Recognition of a helical face of adenylate kinase by a nanobody

A surface made largely of alanines offers little to grip. At this site on adenylate kinase from Pseudomonadota, a helix rich in alanine and leucine is bordered by acidic side chains. A binder must cover the shallow nonpolar patch while accommodating carboxylates that are costly to strip of water. Every structure and binding effect described here is computed, and none is measured.

The target sequence is MQRVIVIGVTGSGKSTLAHRLGALIEAPVVELDDLHWLLGWQKRNVAEFRALTAAATETDRWIVVGNYGQLRDLIWPRADTVVWLDYGFWRCLRQLLSRCVRRVVDQQVICNGNRESWRQLLSRDSIVLWLLRTYRRRRRDYPALVDGRLYPNLCAIRLRHPRQAAQFLAAHRQATPAPETTARTASPGPSP

The starting nanobody is QVQLQESGGGLVQAGGSLRLSCAASERTSSIYPMGWFRQAPGREREFLAQITLRRDDTYYAESVKDRTTISRDNAKNTVYLEMNNLNADDTGIYFCAAFNVRRIYGPNPYYYWGQGTQVTVSS

The two are predicted to dock like this:
Amino acid sequence: MQRVIVIGVTGSGKSTLAHRLGALIEAPVVELDDLHWLLGWQKRNVAEFRALTAAATETDRWIVVGNYGQLRDLIWPRADTVVWLDYGFWRCLRQLLSRCVRRVVDQQVICNGNRESWRQLLSRDSIVLWLLRTYRRRRRDYPALVDGRLYPNLCAIRLRHPRQAAQFLAAHRQATPAPETTARTASPGPSP
Amino acid sequence: QVQLQESGGGLVQAGGSLRLSCAASERTSSIYPMGWFRQAPGREREFLAQITLRRDDTYYAESVKDRTTISRDNAKNTVYLEMNNLNADDTGIYFCAAFNVRRIYGPNPYYYWGQGTQVTVSS
Repeated sequence: MQRVIVIGVTGSGKSTLAHRLGALIEAPVVELDDLHWLLGWQKRNVAEFRALTAAATETDRWIVVGNYGQLRDLIWPRADTVVWLDYGFWRCLRQLLSRCVRRVVDQQVICNGNRESWRQLLSRDSIVLWLLRTYRRRRRDYPALVDGRLYPNLCAIRLRHPRQAAQFLAAHRQATPAPETTARTASPGPSP
Repeated sequence: QVQLQESGGGLVQAGGSLRLSCAASERTSSIYPMGWFRQAPGREREFLAQITLRRDDTYYAESVKDRTTISRDNAKNTVYLEMNNLNADDTGIYFCAAFNVRRIYGPNPYYYWGQGTQVTVSS
């Protein structure tokens, strides 16, 4: 496994899995959201977004996090593996809300300098409804991408529970296990 | 240490052409994807073109794609930008940049930049 796509709805933990896997297989992690979103939640120009993605995935090993339709022709034909984090809706919602609250409390910079606010988090009709629509859309659309019809040489790994993600990562740690409580086996994301 | 130096700027007549060069101090054009940007007076820096490492895979901003060519000569460790049919809106400082794949975060993952070369288009 050398060129990996990690997909899943927001709140599924795809970034966490991708960074841990990247440390294990010695592959750079390409967060597509970081290449796509500019300050103020503005979208990057499509040509530049494609150019940056192509540049980031020229190495022999890479992990791409996310799935943008405008990049599919660049990335999916070159991948050898797709990892789909397909957790239940309530788990994704709980993880998303916990992360959003933490980001607001800590004033963490996310996605190219953008910050979440209490007003965005407390919008009663946006975050839960948005996640539900996104969750339903992904469960409808992702099977066709991973069923082997469009990409017959792509190895598809569907993880339906966090325990399966932990087992998947453990299988790749076998050569050099590190029972340390720090995150030294996970590649720390570059911090802007 | 990656160092980049642009050359080939100057005064150009409207409707004319320019050819910019970006010389790297190391084997940068064979190690890093390379790109060109420009900054017009009073405007933010904008992406123009990028060339990848493995082949002549090239990417262009929509506004310039019909009249712009990026190319690479790895023997000279140099990346070129050719642009035709210039107009006054093409006036600005043109920058060469190199992409570091280990720093793919933030709004612009190009971490190595040249000093820039001025291009002025006279009408």

Numbering is sequential along each chain and follows no antibody scheme. Initially, the binder's CDR2 loop hydrogen-bonds to target Glu58, while CDR1, CDR3 and framework Phe47 cover the target helix from Glu48 to Ala56. Each variant is made from the best design so far, the incumbent, and compared with it.

Relative to the starting design, F99D/I104K/G106R makes the nanobody a poorer predicted binder. In CDR3, Phe99 rests on target Ala55 and Ala56, Ile104 on target Val30, and the Gly106 backbone bonds to target Asn112. The variant has no reliable pose. Placing charges against nonpolar surface is a plausible cause, though no single change can be blamed.

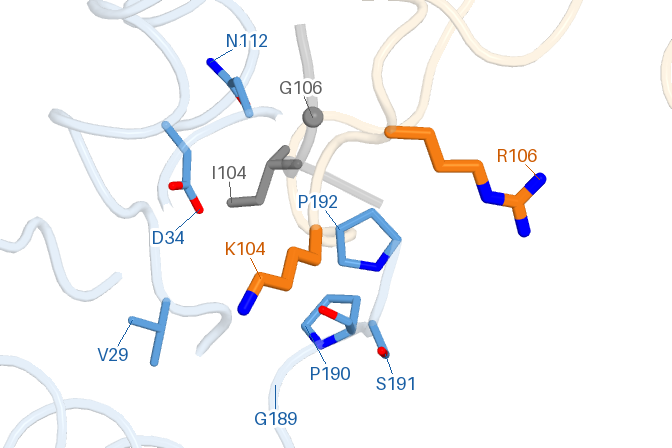
I104K and G106R overlaid on the earlier pose near target Val29, Asp34 and Asn112, with old side chains gray, new ones orange and target residues blue. Dashes in these pictures mark polar contacts in a single prediction; the text counts only contacts that most of the models share.

T52W/F99W/Y105L is predicted to be strongly unfavorable for binding. It removes the hydrogen bond from CDR2 Thr52 to target Glu58, enlarges the ring over the target alanines, and replaces a tyrosine that only grazes target Asp34 and Asn112. No dependable pose emerges, perhaps because two tryptophans crowd so shallow a surface.

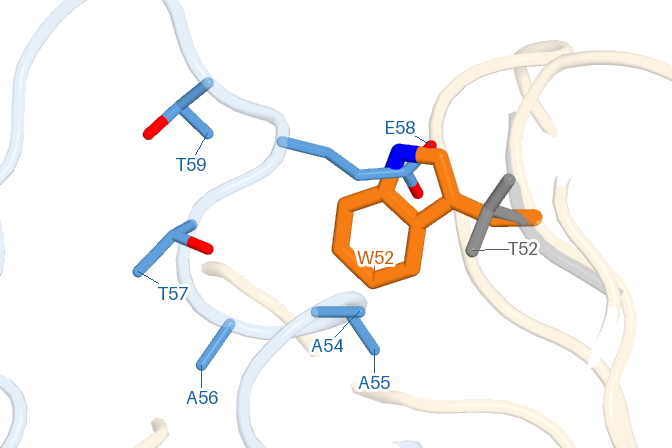
T52W overlaid on the earlier pose beside target Ala54, Ala55 and Glu58.

Should R103Y be made, recognition of the target is expected to deteriorate. Neither side chain at this CDR3 position holds a steady contact. Elsewhere, binder Thr52 gains target Ala54 and binder Pro107 loses target Asn112, which suggests an indirect effect.

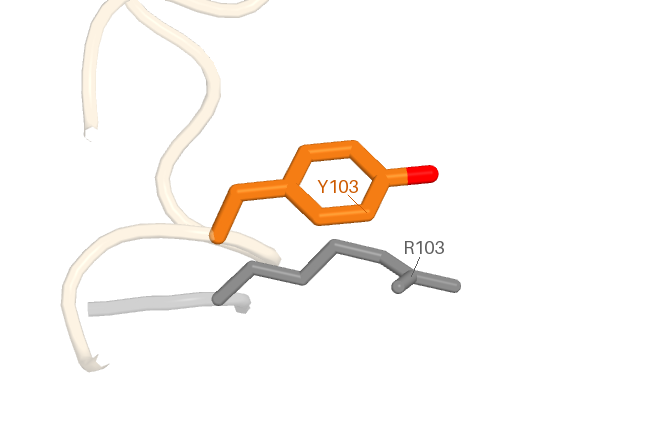
R103Y, with no target residue close enough to draw.

The computed outcome of F99I is a gain in binding. Where phenylalanine lay on target Ala55 and Ala56, isoleucine only brushes target Leu52 and Ala55. Binder Val101 now settles on Ala55, although binder Ile104 leaves target Val30. The smaller side chain may let CDR3 sit more comfortably against the helix. This variant becomes the incumbent.

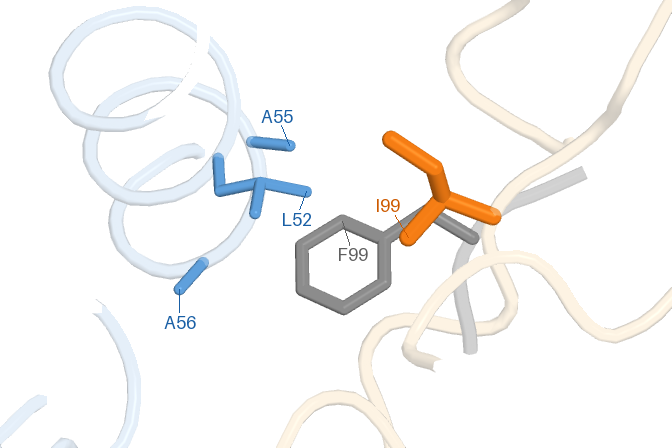
F99I beside target Leu52, Ala55 and Ala56.

The predicted effect on affinity of R103Y, now on the Ile99 background, is detrimental. Again neither residue engages the target steadily. Binder Tyr59 reaches target Leu74, but Val101 gives up its new contact with target Ala55, so the cost may lie in how the loop is arranged.

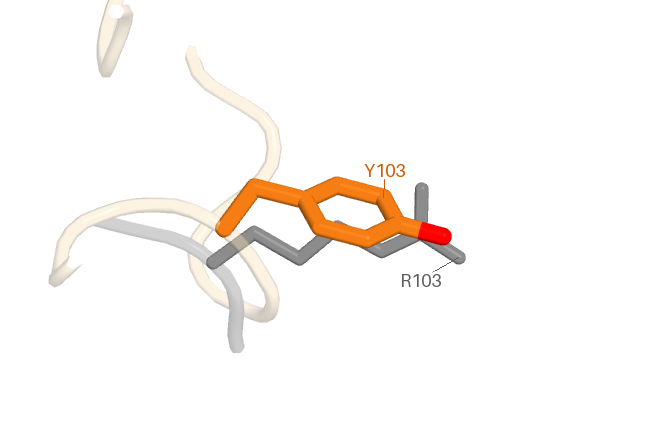
R103Y on the Ile99 background, with no target residue within drawing range.

Consider L53R/R55Y/D57T, all in CDR2. Modelled affinity is sharply lowered. Arg53 keeps the backbone bond to target Glu58 but loses leucine's packing against it. Tyr55 removes a positive charge near target Arg78 without making a steady contact, and position 57 makes none before or after. These modest differences do not explain so large a loss.

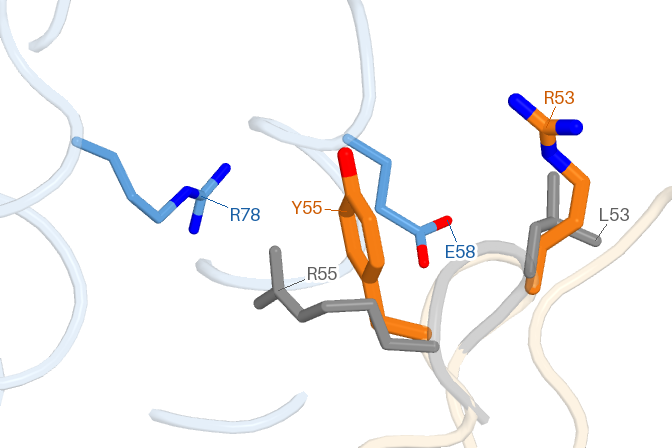
L53R and R55Y with target Glu58 and Arg78.

Relative to the incumbent, V101I gives an equivalent predicted binder. Valine packs against target Ala55, whereas isoleucine lightly touches Ala55 and Glu58. The extra carbon apparently finds nothing to fill in this pose, and Val101 stays.

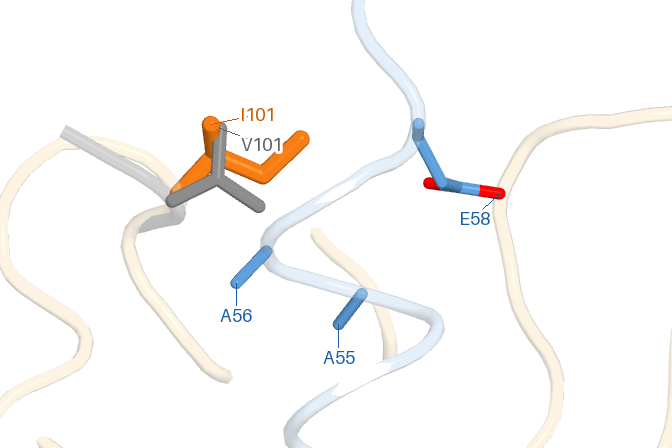
V101I near target Ala55, Ala56 and Glu58.

R55Y/Y105R/P107V is computed to be favorable for binding. Pro107, by now only grazing target Arg44, gives way to a valine that packs against target Leu38 and Asn112 and forms backbone bonds to Arg44 and Asn112. Unlike proline, valine has an amide hydrogen to donate. Position 105 trades a faint contact with target Val29 for faint ones with Asp34 and Leu35, and the binder's Gly106 backbone bonds to Asp34. Tyr55 again removes the like charge near target Arg78. Credit cannot be divided, but all three changes carry forward.

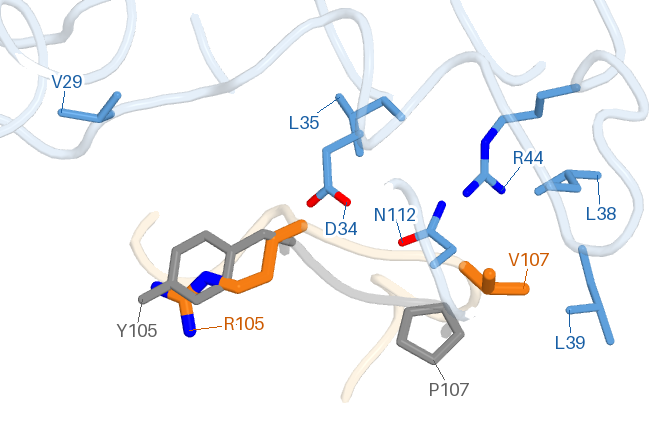
P107V and Y105R among target Asp34, Leu35, Leu38, Arg44 and Asn112.

Should R105L follow, predicted recognition deteriorates. Leucine retains only a light touch on target Asp34. Binder Val101 loses target Thr59, and Ile104 loses target Leu35 and Ala55; gains elsewhere, including a bond from binder Tyr110 to target Glu48, do not compensate. Arginine may suit the acidic neighborhood even without a salt bridge, and it is retained.

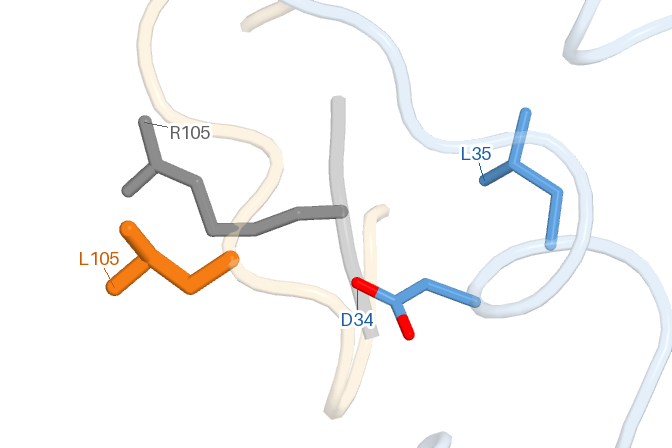
R105L beside target Asp34 and Leu35.

The modelled outcome of Q50F/G106Y/Y110L is no real change in binding. In CDR2, Phe50 exchanges glutamine's hydrogen bond to the target Ala51 backbone for packing on Ala51 and Ala55. Tyr106 loses glycine's backbone bonds to target Asp34 and Arg44. Leu110 keeps target Leu52 but releases Glu48, while binder Tyr111 engages both. Gains and losses seem to cancel, and the incumbent stands.

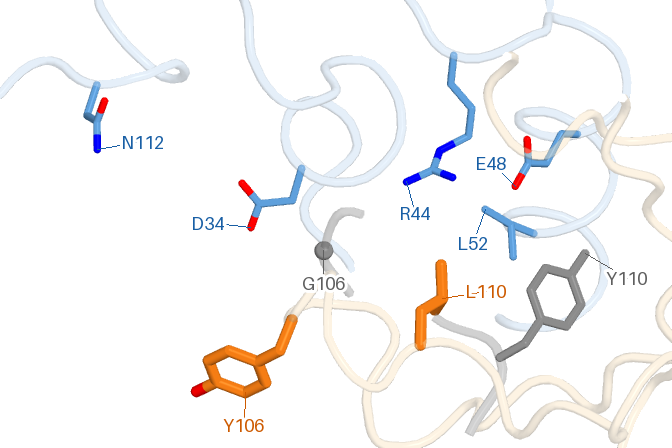
G106Y and Y110L with target Asp34, Arg44, Glu48 and Leu52.

The expected effect on affinity of P33T/L53M/V101I is severely detrimental. In the incumbent, CDR1 Pro33 sits on target Ala55, the Leu53 backbone bonds to target Glu58, and Val101 meets target Thr59. The variant cannot be placed with confidence. Since V101I was tolerated earlier, suspicion falls on the other two changes or on the combination.

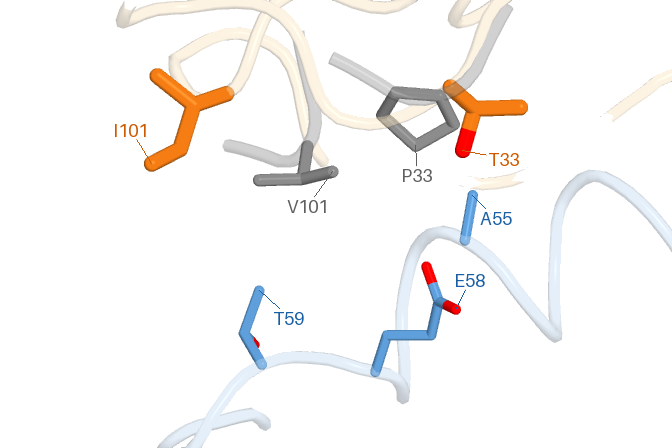
V101I and P33T overlaid on the earlier pose near target Ala55, Glu58 and Thr59.

Consider P109V, in CDR3. Predicted affinity is neither raised nor lowered. Valine covers target Leu52 as proline does, but the pose shifts. Binder Val101 moves from target Thr59 to Ala56, Arg103 reaches target Pro28 and Val30, and Ile104 leaves target Leu35 and Leu52. The exchange appears even and is not adopted.

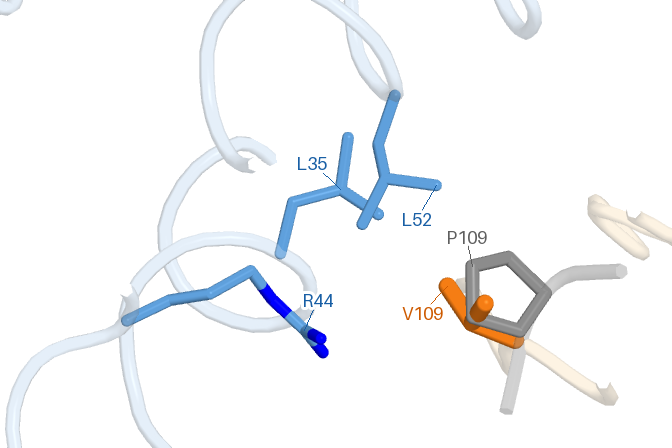
P109V with target Leu35, Arg44 and Leu52.

Relative to the incumbent, S30R/V101I/P109V makes the nanobody a better predicted binder. The pose shifts, with Val109 on target Leu52 and Ile101 covering target Ala55 and Ala56 instead of Thr59. Binder Thr52 gains target Ala54, Tyr59 gains target Leu74, and the Tyr55 backbone bonds to target Glu58, while Ile104 again leaves the two leucines. CDR1 position 30 has no steady contact either way. V101I and P109V were each neutral alone, so they may cooperate, though a longer-range contribution from Arg30 cannot be excluded. All three are kept.

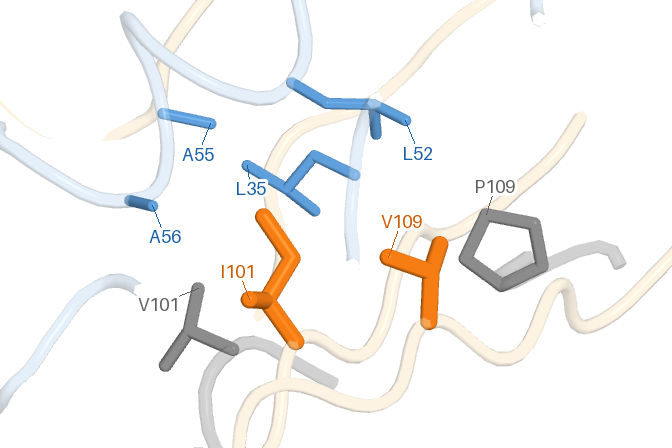
V101I and P109V near target Leu35, Leu52, Ala55 and Ala56, with the old binder overlaid on the new pose.

I99R/V107F/Y111P is predicted to be highly unfavorable, and yields no trustworthy pose. It puts a charge where Ile99 skims target Leu52 and removes the bond from Tyr111 to target Glu48. It also enlarges Val107, now nestled among target Val30, Glu31, Asp34 and Leu35. Any of these could be responsible.

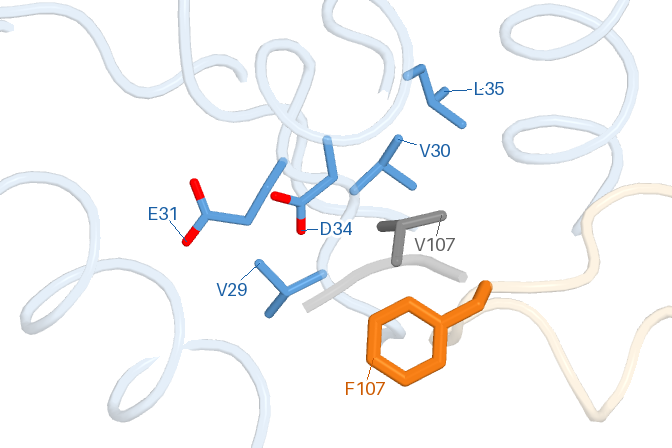
V107F overlaid on the earlier pose among target Val30, Glu31, Asp34 and Leu35.

Should L53R/D57T/R103Y be made, computed recognition continues essentially unaltered. Arg53 preserves the backbone bond to target Glu58, and Thr57 removes a negative charge beside that glutamate. Tyr103 keeps arginine's packing on target Pro28 and Ala56 and its bond to the Ala56 backbone, and adds Val30. These changes all featured in earlier losses, so their cost seems to depend on background and pose. The incumbent remains.

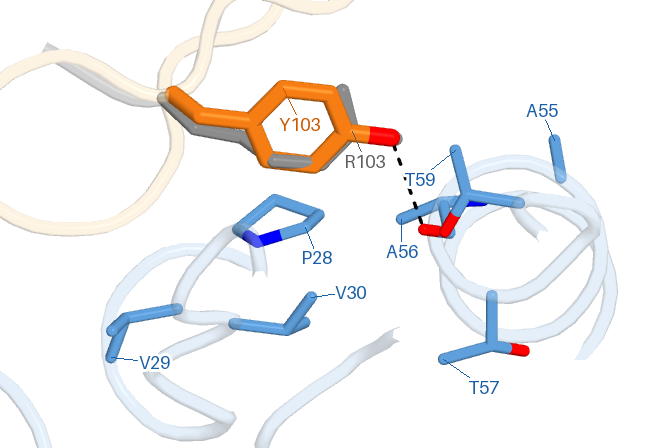
R103Y against target Pro28, Val30 and Ala56.

The best design carries S30R/R55Y/F99I/V101I/Y105R/P107V/P109V. It is predicted to bind far better than the starting nanobody, with moderate confidence in its modelled interface.

Its sequence is QVQLQESGGGLVQAGGSLRLSCAASERTSRIYPMGWFRQAPGREREFLAQITLRYDDTYYAESVKDRTTISRDNAKNTVYLEMNNLNADDTGIYFCAAINIRRIRGVNVYYYWGQGTQVTVSS

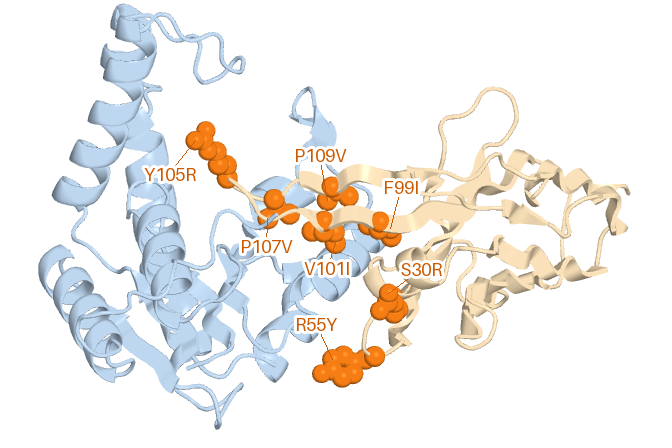
The final complex, with the target pale blue, the binder pale orange and side chains that differ from the start as orange spheres.

The predictions favor compact nonpolar side chains over the target helix: binder Pro33 and Ile101 on the alanines, Val109 on Leu52, and isoleucine in preference to phenylalanine at 99. Binder Phe47 and Tyr59 extend this cover, and Val107 supplies both packing and a backbone bond at target Asp34. Around the rim, the favored design meets carboxylates with polar partners: Thr52 and the CDR2 backbone at target Glu58, Arg54 at target Asp60, and Tyr111 at target Glu48. Arginine is preferred to leucine at binder position 105, and there is no predicted advantage in replacing Arg103 with tyrosine. Charge at 99, bulky rings at 52, 99 or 107, and loss of Pro33 or Tyr111 are best avoided, although that caution rests on variants with several changes at once.